# Fitting an antibody to the helical face of a carrier domain

The surface this antibody covers is a patch of helices and neighbouring loops, where methionine, leucine and phenylalanine side chains lie among acidic ones. It belongs to our target, a carrier domain-containing protein from Flavobacteriaceae.

The target sequence: MQTETDTKTKVKNYIIESTFDDVEKIKDDTLIFEEGILDSMGLLFLIEFLQEEFNLTTSDEELVVENFQSINNIIAFIESKM

The starting antibody Fv: VH: QVQLQESGPGLVKPSETLSLTCTVSGFKSRFYVIHWVRQAPGKGLEWLGVIAALELTGYNTPFTSRLTISVDTSKNQFSLKLSSVTAADTAVYYCARSKHEYVVHWGQGTLVTVSS VL: EIVLTQSPDFQSVTPKEKVTITCRASQSIGNKLHWYQQKPDQSPKLLIKHSSNLASGIPSRFSGSGSGTDFTLTINSLEAEDAATYYCQQYSFSSMTFGQGTKLEIK

Here is the predicted structure of the unmutated complex.
């Protein structure tokens, strides 16, 4: 069983590795897309990562920025699929 | 395994529209990321643009007024249209599938010559 | 836009020797630089991802290093089949760029 702390670490590491921005700017509530840390392709790559790493499926209705706009939102999305 | 194959006419007249199709086999996913890259004879690789899930596109700046990339997901086919071509558009055209930020699969390429 | 500048443009090399190719980015890109090999009349092939991670099936004589703006591809003990053109590549915000290429030929 994967804890929220382990999930957050994997997600945060992915975001850090996916961006040119300073690591220190990325907090749990940072608005990743509004602040330009990831773009539209970055969203699709993030979803691919989440599906592979957490064995998830994502419906068409779930492909919205709001589900993924911060580390906190991403964790909530992952937990909703468990 | 994943295979990409470009197809289309090898010869296009100046001022006309270059039109190519990339057929993808061995991979079918709503989360596709397909690039078009070209290479003029004896020259380096030039990125043209990308299409990804939800038909989101990005085009290299010099091509924004002439280039359209599209997809027919029912056929797993990706299309490139480049309008108003000149001899400078003569190149081998590749479609390519990326994973994250690097290309994992390249098509074999198709030569398009722009000539009268 | 991030410009990638490779050096040298061309190198004539002897089998079994060490070869070093460099790529410089116009601004820091962390470790997000990738290398491709293109043999004559073939499509490019991924060699190295994220600066130093060998792609599947690539011989261990290939290695990569660097971060920030300066990156290096190294071929230890060159083989004849390594005669090819090598490209570095990066991706940022829906914009992919390649270096101009480095052509290696066998003496």
């Amino acid at each position: 069983m994967q804890t929220e702390t382990d999930t957050k670490t994997k997600v945060k590491n992915y975001i850090i590795e996916s961006t040119f921005d300073d690591v220190e700017k990325i907090k749990d509530d940072t608005l990743i897309f509004e602040e330009g840390i990831l773009d539209s392709m970055g969203l699709l790559f993030l979803i691919e990562f989440l599906q592979e790493e957490f064995n998830l499926t994502t419906s068409d209705e779930e492909l919205v920025v709001e589900n993924f706009q911060s580390i906190n939102n991403i964790i909530a999305f992952i937990e909703s699929k468990m | 395994q994943v295979q990409l194959q470009e197809s289309g006419p090898g010869l296009v007249k100046p001022s006309e529209t270059l039109s190519l199709t990339c057929t993808v086999s061995g991979f079918k996913s709503r989360f596709y990321v397909i690039h078009w890259v070209r290479q003029a004879p004896g020259k380096g690789l030039e990125w043209l643009g990308v299409i990804a899930a939800l038909e989101l596109t990005g085009y290299n700046t010099p091509f924004t007024s002439r280039l359209t990339i599209s997809v027919d997901t029912s056929k797993n086919q990706f299309s490139l249209k480049l309008s108003s071509v000149t001899a400078a558009d003569t190149a081998v055209y590749y479609c390519a599938r990326s994973k994250h930020e690097y290309v994992v699969h390249w098509g074999q390429g198709t030569l398009v010559t722009v000539s009268s | 836009e991030i410009v990638l500048t490779q050096s040298p443009d061309f190198q004539s090399v002897t089998p079994k020797e060490k070869v070093t190719i460099t790529c410089r980015a116009s601004q820091s890109i962390g470790n997000k630089l990738h290398w491709y090999q293109q043999k004559p009349d073939q499509s490019p092939k991924l060699l190295i991802k994220h600066s130093s991670n060998l792609a599947s099936g690539i011989p261990s004589r290939f290695s990569g290093s660097g971060s920030g703006t300066d990156f290096t591809l190294t071929i230890n003990s060159l083989e004849a089949e390594d005669a090819a053109t090598y490209y570095c590549q990066q991706y940022s915000f829906s914009s992919m760029t390649f270096g101009q290429g480095t052509k290696l030929e066998i003496k």

All structures and outcomes here are model predictions, so experiments might show something different. Numbering runs sequentially along each chain, and residues without a heavy-chain or light-chain label belong to the target. Each variant is made from the parent, the best design so far, and compared with it.

## CDR-L3 and the heavy-chain loops

The starting antibody has no reliably modelled position on the target, so its contacts are unknown. Does heavy-chain Ala53Val in CDR-H2, with light-chain Gln90Tyr in CDR-L3, make it less effective at binding? No, it is predicted to be about equally effective, and the parent stays. The valine rests against Leu63 and the tyrosine against Phe20, without evident benefit.

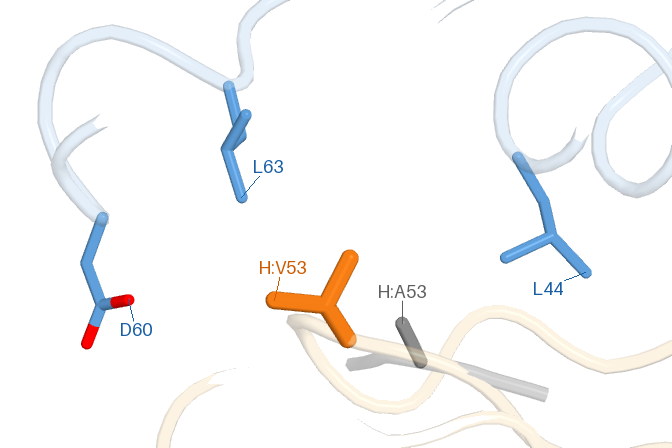
Heavy-chain Ala53Val, with the old side chain gray, the new one orange, and target Leu44, Asp60 and Leu63 blue. In every panel, a dashed line is a polar contact in that particular model; some don't hold up in repeat predictions, and the text doesn't count them.

Is light-chain Tyr91Asn, at a CDR-L3 position whose contacts are likewise unknown, better, worse or the same as the parent? About the same, by prediction, and it is set aside. The complex remains too uncertain to assign the asparagine any partners.

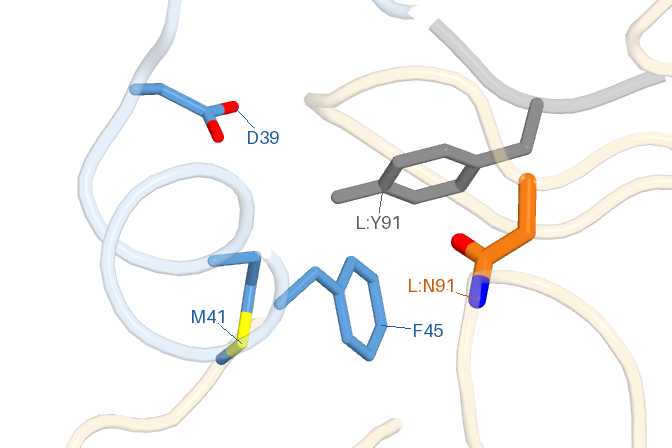
Light-chain Tyr91Asn with target Asp39, Met41 and Phe45.

Does pairing light-chain Tyr91Val with heavy-chain His100Arg in CDR-H3 improve on this unsettled parent? No, predicted binding is neither better nor worse, and neither mutation is kept. The new side chains cannot be placed reliably either.

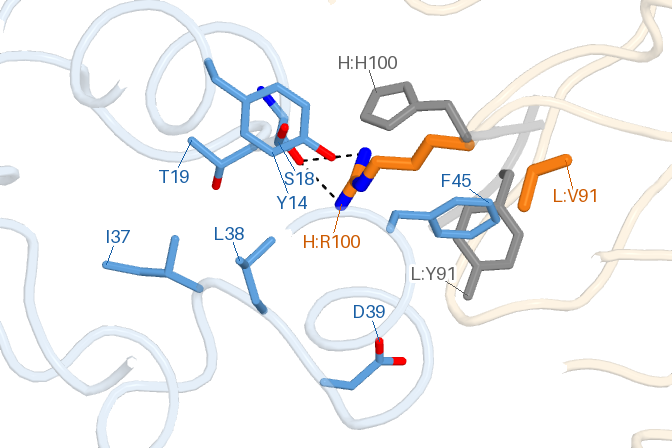
Heavy-chain His100Arg and light-chain Tyr91Val with target residues including Tyr14, Ser18, Asp39 and Phe45.

How would you characterise light-chain Tyr91Phe, which removes only the hydroxyl from that unplaced tyrosine? Predicted binding improves, and this becomes the parent. The phenylalanine lies against Met41 and Phe45. Since tyrosine, asparagine and valine (tried only in a pair) do less well, this spot probably suits a large, wholly nonpolar ring.

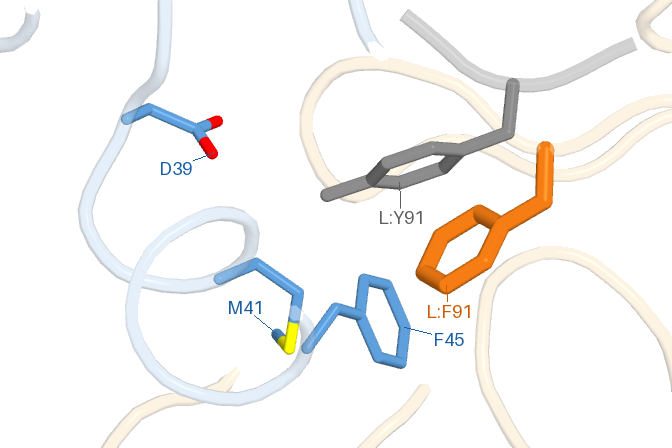
Light-chain Tyr91Phe with target Asp39, Met41 and Phe45.

## CDR-H3, CDR-H1 and their neighbours

Heavy-chain Glu101 in CDR-H3 only grazes Ser18. How does heavy-chain Glu101Tyr compare with the parent in affinity? It is predicted to outperform the parent, and replaces it. The tyrosine contacts Phe20, Asp39 and Phe45, and hydrogen-bonds to Asp39 and the Gly42 backbone. Elsewhere, heavy-chain Val50 reaches Met41, while heavy-chain His100 loses a backbone hydrogen bond to Glu48. A ring that both packs and hydrogen-bonds plausibly suits this oily, acidic patch better than a negative charge.

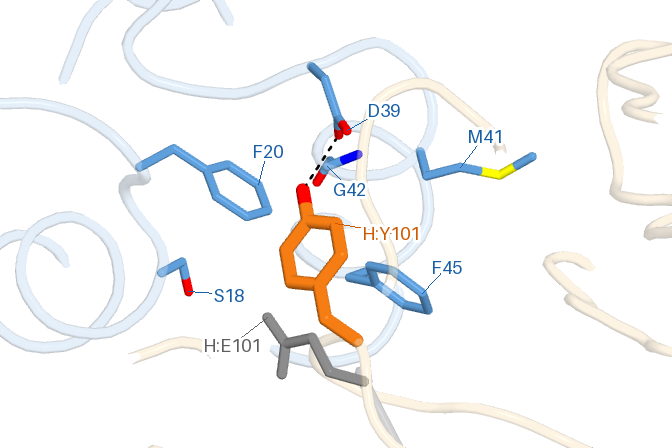
Heavy-chain Glu101Tyr with target residues including Phe20, Asp39, Gly42 and Phe45.

Heavy-chain Tyr32 in CDR-H1 brushes Leu44, and light-chain Ser94 in CDR-L3 brushes Asp39 and Met41. How would you describe the impact of heavy-chain Tyr32Lys with light-chain Ser94Tyr? Strongly negative, the model predicts, so both are dropped. The new tyrosine meets Met41 and the lysine hardly reaches Glu48. Although heavy-chain Arg97 gains a salt bridge to Glu52, heavy-chain Leu54 and Leu56 both lose Leu44, and the latter also loses Met41. That lost packing may be the cost, but we cannot blame either mutation alone.

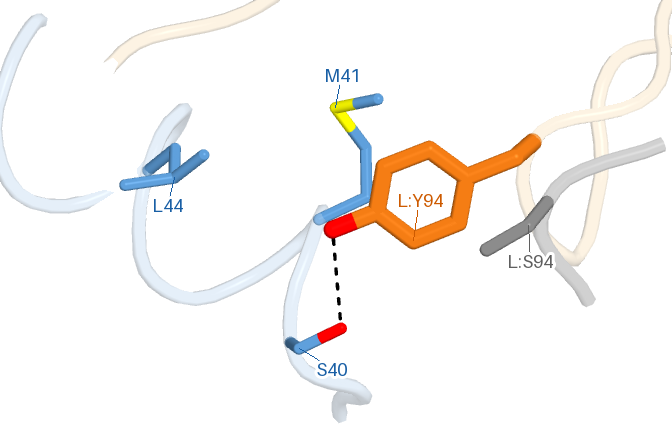
Light-chain Ser94Tyr with target Ser40, Met41 and Leu44.

Heavy-chain Phe31 in CDR-H1 rests on Ile47, Gln51 and Leu63, while light-chain Phe93 in CDR-L3 makes a backbone hydrogen bond to Asp39. Does heavy-chain Phe31Leu with light-chain Phe93Tyr make the antibody less effective? No, more effective in the prediction, and both are carried forward. The leucine contacts Ile47, Glu48 and Leu63, and the tyrosine keeps the backbone bond. Heavy-chain Arg30 gains Thr58 and Ser59, though heavy-chain Tyr101 loses Phe20. The smaller leucine may let CDR-H1 settle closer, but the credit belongs to the pair.

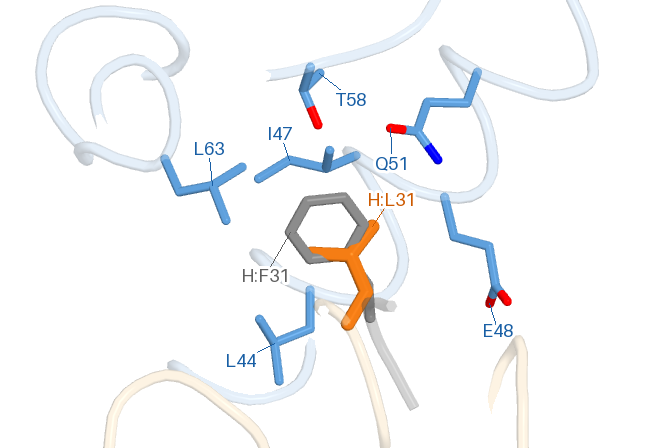
Heavy-chain Phe31Leu with target residues including Ile47, Glu48, Gln51 and Leu63.

With that leucine on Ile47, Glu48 and Leu63, and heavy-chain Ala53 against Leu44, is heavy-chain Leu31Lys plus heavy-chain Ala53Tyr better, worse or the same? Far worse, as computed, and the parent stands. The lysine contacts Ile47 and Gln51 and hydrogen-bonds to Thr58, while the tyrosine covers Leu44 and Leu63. Heavy-chain Arg30 loses its hold on Thr58 and Ser59. Competition from the lysine, bulk from the tyrosine, or both could be responsible.

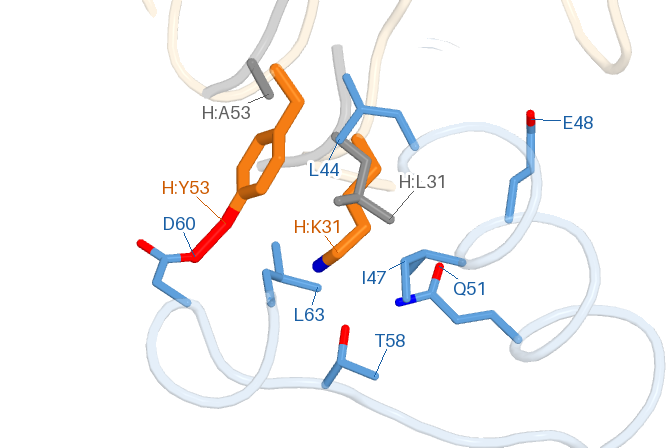
Heavy-chain Leu31Lys and Ala53Tyr with target residues including Leu44, Ile47, Thr58 and Leu63.

## Around target Met41, Leu44 and Phe45

Heavy-chain Ser98 in CDR-H3 just reaches Phe45. Is heavy-chain Ser98Val an improvement? No, predicted binding is about level, so the serine stays. Valine packs against Phe45, but the hydrogen bonds from heavy-chain Tyr101 to Gly42 and light-chain Tyr93 to Asp39 disappear, perhaps cancelling the gain.

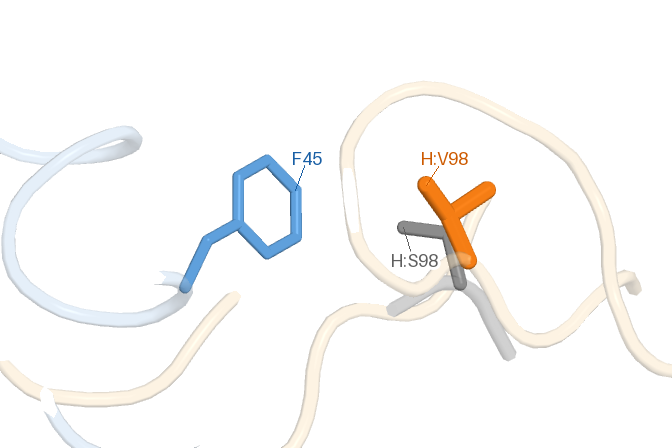
Heavy-chain Ser98Val with target Phe45.

Heavy-chain Leu54 in CDR-H2 lies on Leu44 and Leu63. What outcome would you expect from heavy-chain Leu54Phe? Modelled binding is essentially unchanged, and the leucine remains. The ring keeps both partners and adds Leu43, but other contacts slip, including heavy-chain Leu31 on Leu63 and heavy-chain Val50 on Met41. The extra bulk seems merely to trade contacts.

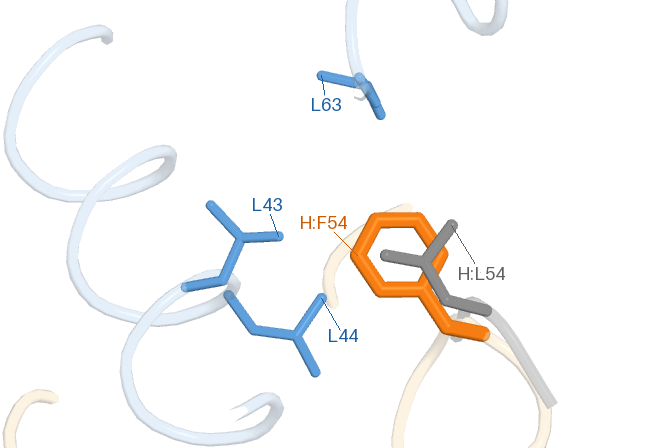
Heavy-chain Leu54Phe with target Leu43, Leu44 and Leu63.

In the same loop, heavy-chain Leu56 spans Ser40, Met41 and Leu44. How does heavy-chain Leu56Thr compare with the parent? Its predicted affinity falls short, and it is discarded. Threonine only skims Met41, and hydrogen bonds to Thr58 and Asp39 are lost elsewhere. It is probably too short and polar to cover this patch.

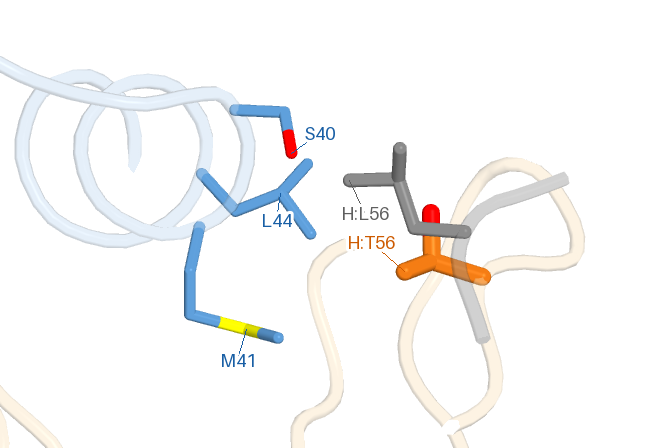
Heavy-chain Leu56Thr with target Ser40, Met41 and Leu44.

## CDR-H3 and CDR-H2 along the helices

In the current parent, heavy-chain Tyr101 leans on Phe45 and hydrogen-bonds to the Gly42 backbone. What is the impact of heavy-chain Tyr101Asn? Negative, by prediction, so the tyrosine stays. Asparagine scarcely reaches Phe45 and lacks the hydrogen bond, suggesting that a polar group needs the ring's reach here.

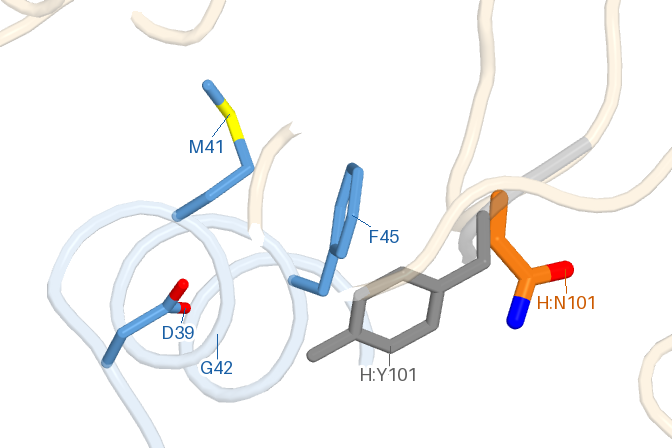
Heavy-chain Tyr101Asn with target Asp39, Met41, Gly42 and Phe45.

Next door, heavy-chain His100 sits against Phe49. Does heavy-chain His100Asp make the antibody less effective? No, it is predicted to be more effective, and becomes the parent. Aspartate gives up Phe49 and hydrogen-bonds to Tyr14, while heavy-chain Tyr101 regains its packing against Phe20 and Asp39. A carboxylate is a good acceptor for a tyrosine hydroxyl, and this bond may help seat the loop.

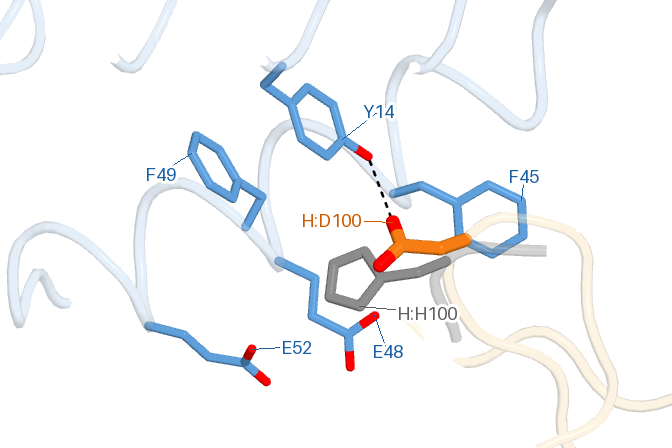
Heavy-chain His100Asp with target residues including Tyr14, Phe45 and Phe49.

Heavy-chain Ala52 in CDR-H2 touches Met41. Does heavy-chain Ala52Leu represent an improvement? No, a large predicted regression, and it is dropped. Leucine reaches Met41 and Leu44, but heavy-chain Val50, Leu54 and Leu56 lose target Met41, Leu44 and Ser40 respectively. The larger side chain probably props its neighbours off the surface.

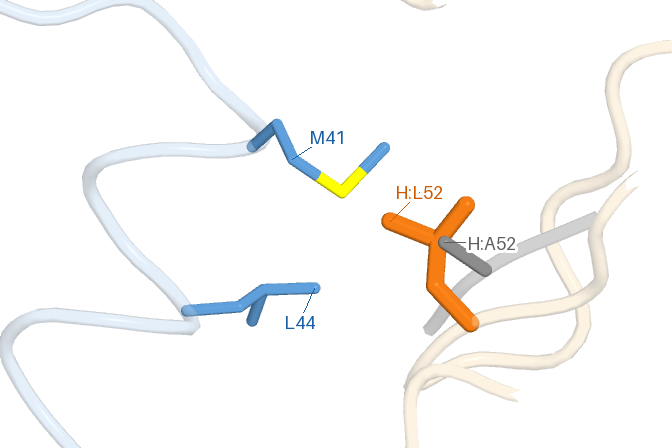
Heavy-chain Ala52Leu with target Met41 and Leu44.

Heavy-chain Tyr101 now contacts Phe20, Asp39 and Phe45, with hydrogen bonds to Asp39 and the Gly42 backbone. How would you characterise heavy-chain Tyr101Ser? Predicted binding is severely impaired, and the parent stays. Serine makes no lasting target contact, and light-chain hydrogen bonds to Glu17 and Asp39 vanish. Like glutamate and asparagine, it apparently cannot stand in for a hydroxyl-bearing ring.

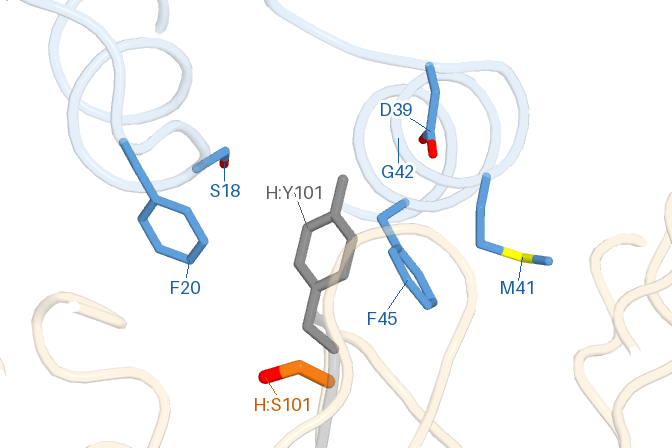
Heavy-chain Tyr101Ser with target residues including Phe20, Asp39, Gly42 and Phe45.

Heavy-chain Lys99 in CDR-H3 lies along Glu48 and forms a salt bridge with Glu52. How does heavy-chain Lys99Tyr compare with the parent? It falls short in computed affinity and is not kept. Tyrosine contacts Phe45 and Glu48, which probably does not repay the lost charge pairing.

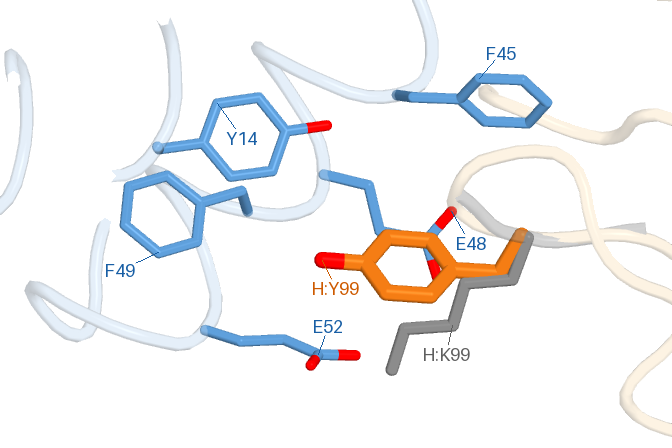
Heavy-chain Lys99Tyr with target residues including Phe45, Glu48 and Glu52.

Heavy-chain Leu56 still covers Ser40, Met41 and Leu44. How would you describe the impact of heavy-chain Leu56Met? Negligible, the model suggests, and the leucine stays. Methionine covers the same residues, so it appears to supply the nonpolar reach that threonine lacks.

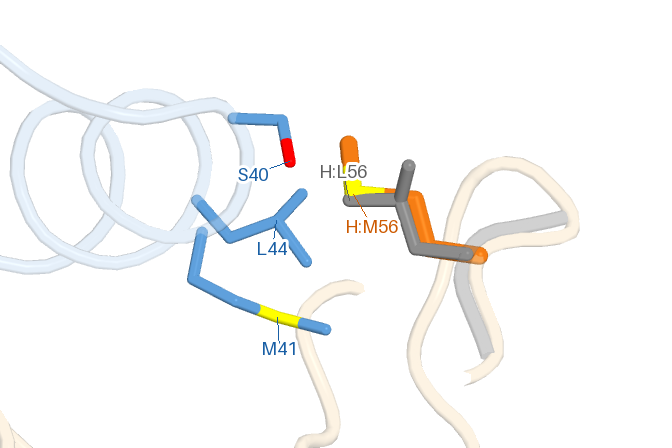
Heavy-chain Leu56Met with target Ser40, Met41 and Leu44.

## The whole interface

The best design carries heavy-chain Phe31Leu, His100Asp and Glu101Tyr with light-chain Tyr91Phe and Phe93Tyr. It is predicted to bind far better than the starting antibody, with a confidently modelled interface.

Its sequence: VH: QVQLQESGPGLVKPSETLSLTCTVSGFKSRLYVIHWVRQAPGKGLEWLGVIAALELTGYNTPFTSRLTISVDTSKNQFSLKLSSVTAADTAVYYCARSKDYYVVHWGQGTLVTVSS VL: EIVLTQSPDFQSVTPKEKVTITCRASQSIGNKLHWYQQKPDQSPKLLIKHSSNLASGIPSRFSGSGSGTDFTLTINSLEAEDAATYYCQQFSYSSMTFGQGTKLEIK

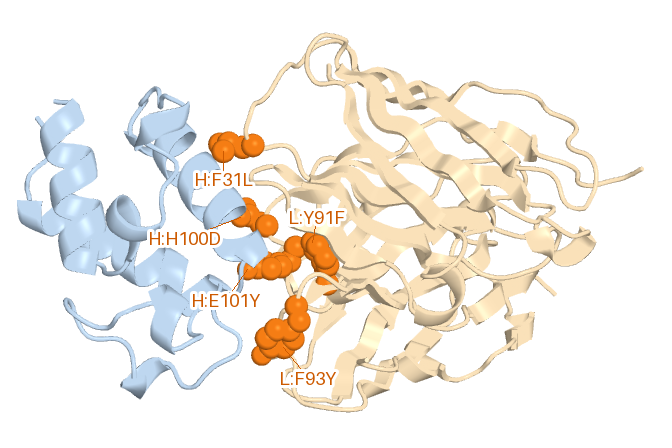
The final complex, with the target pale blue, the antibody pale orange, and side chains that differ from the start as orange spheres.

So what does this target want? At the centre, the predictions favor nonpolar cover for Met41, Leu44 and Phe45: phenylalanine at light-chain 91 and leucine or methionine at heavy-chain 56, supported by heavy-chain Val33, Val50, Leu54 and a small heavy-chain Ala52. They favor tyrosine at heavy-chain 101, packing against Phe20 and Phe45 while hydrogen-bonding to Asp39 and Gly42.

Around that centre, they favor matched polar partners: aspartate at heavy-chain 100 for Tyr14, and lysine at heavy-chain 99 for Glu52. Heavy-chain Arg30 and Arg97 form modelled salt bridges with target Asp60 and Glu48, though neither arginine is varied. Heavy-chain Leu31 and light-chain Tyr93 are supported only as a pair.

The predictions argue against short polar side chains at heavy-chain 56 or 101, bulk at heavy-chain 52, and trading the charge at heavy-chain 99 for a ring. They also give little reward to a new contact that costs the interface its existing ones.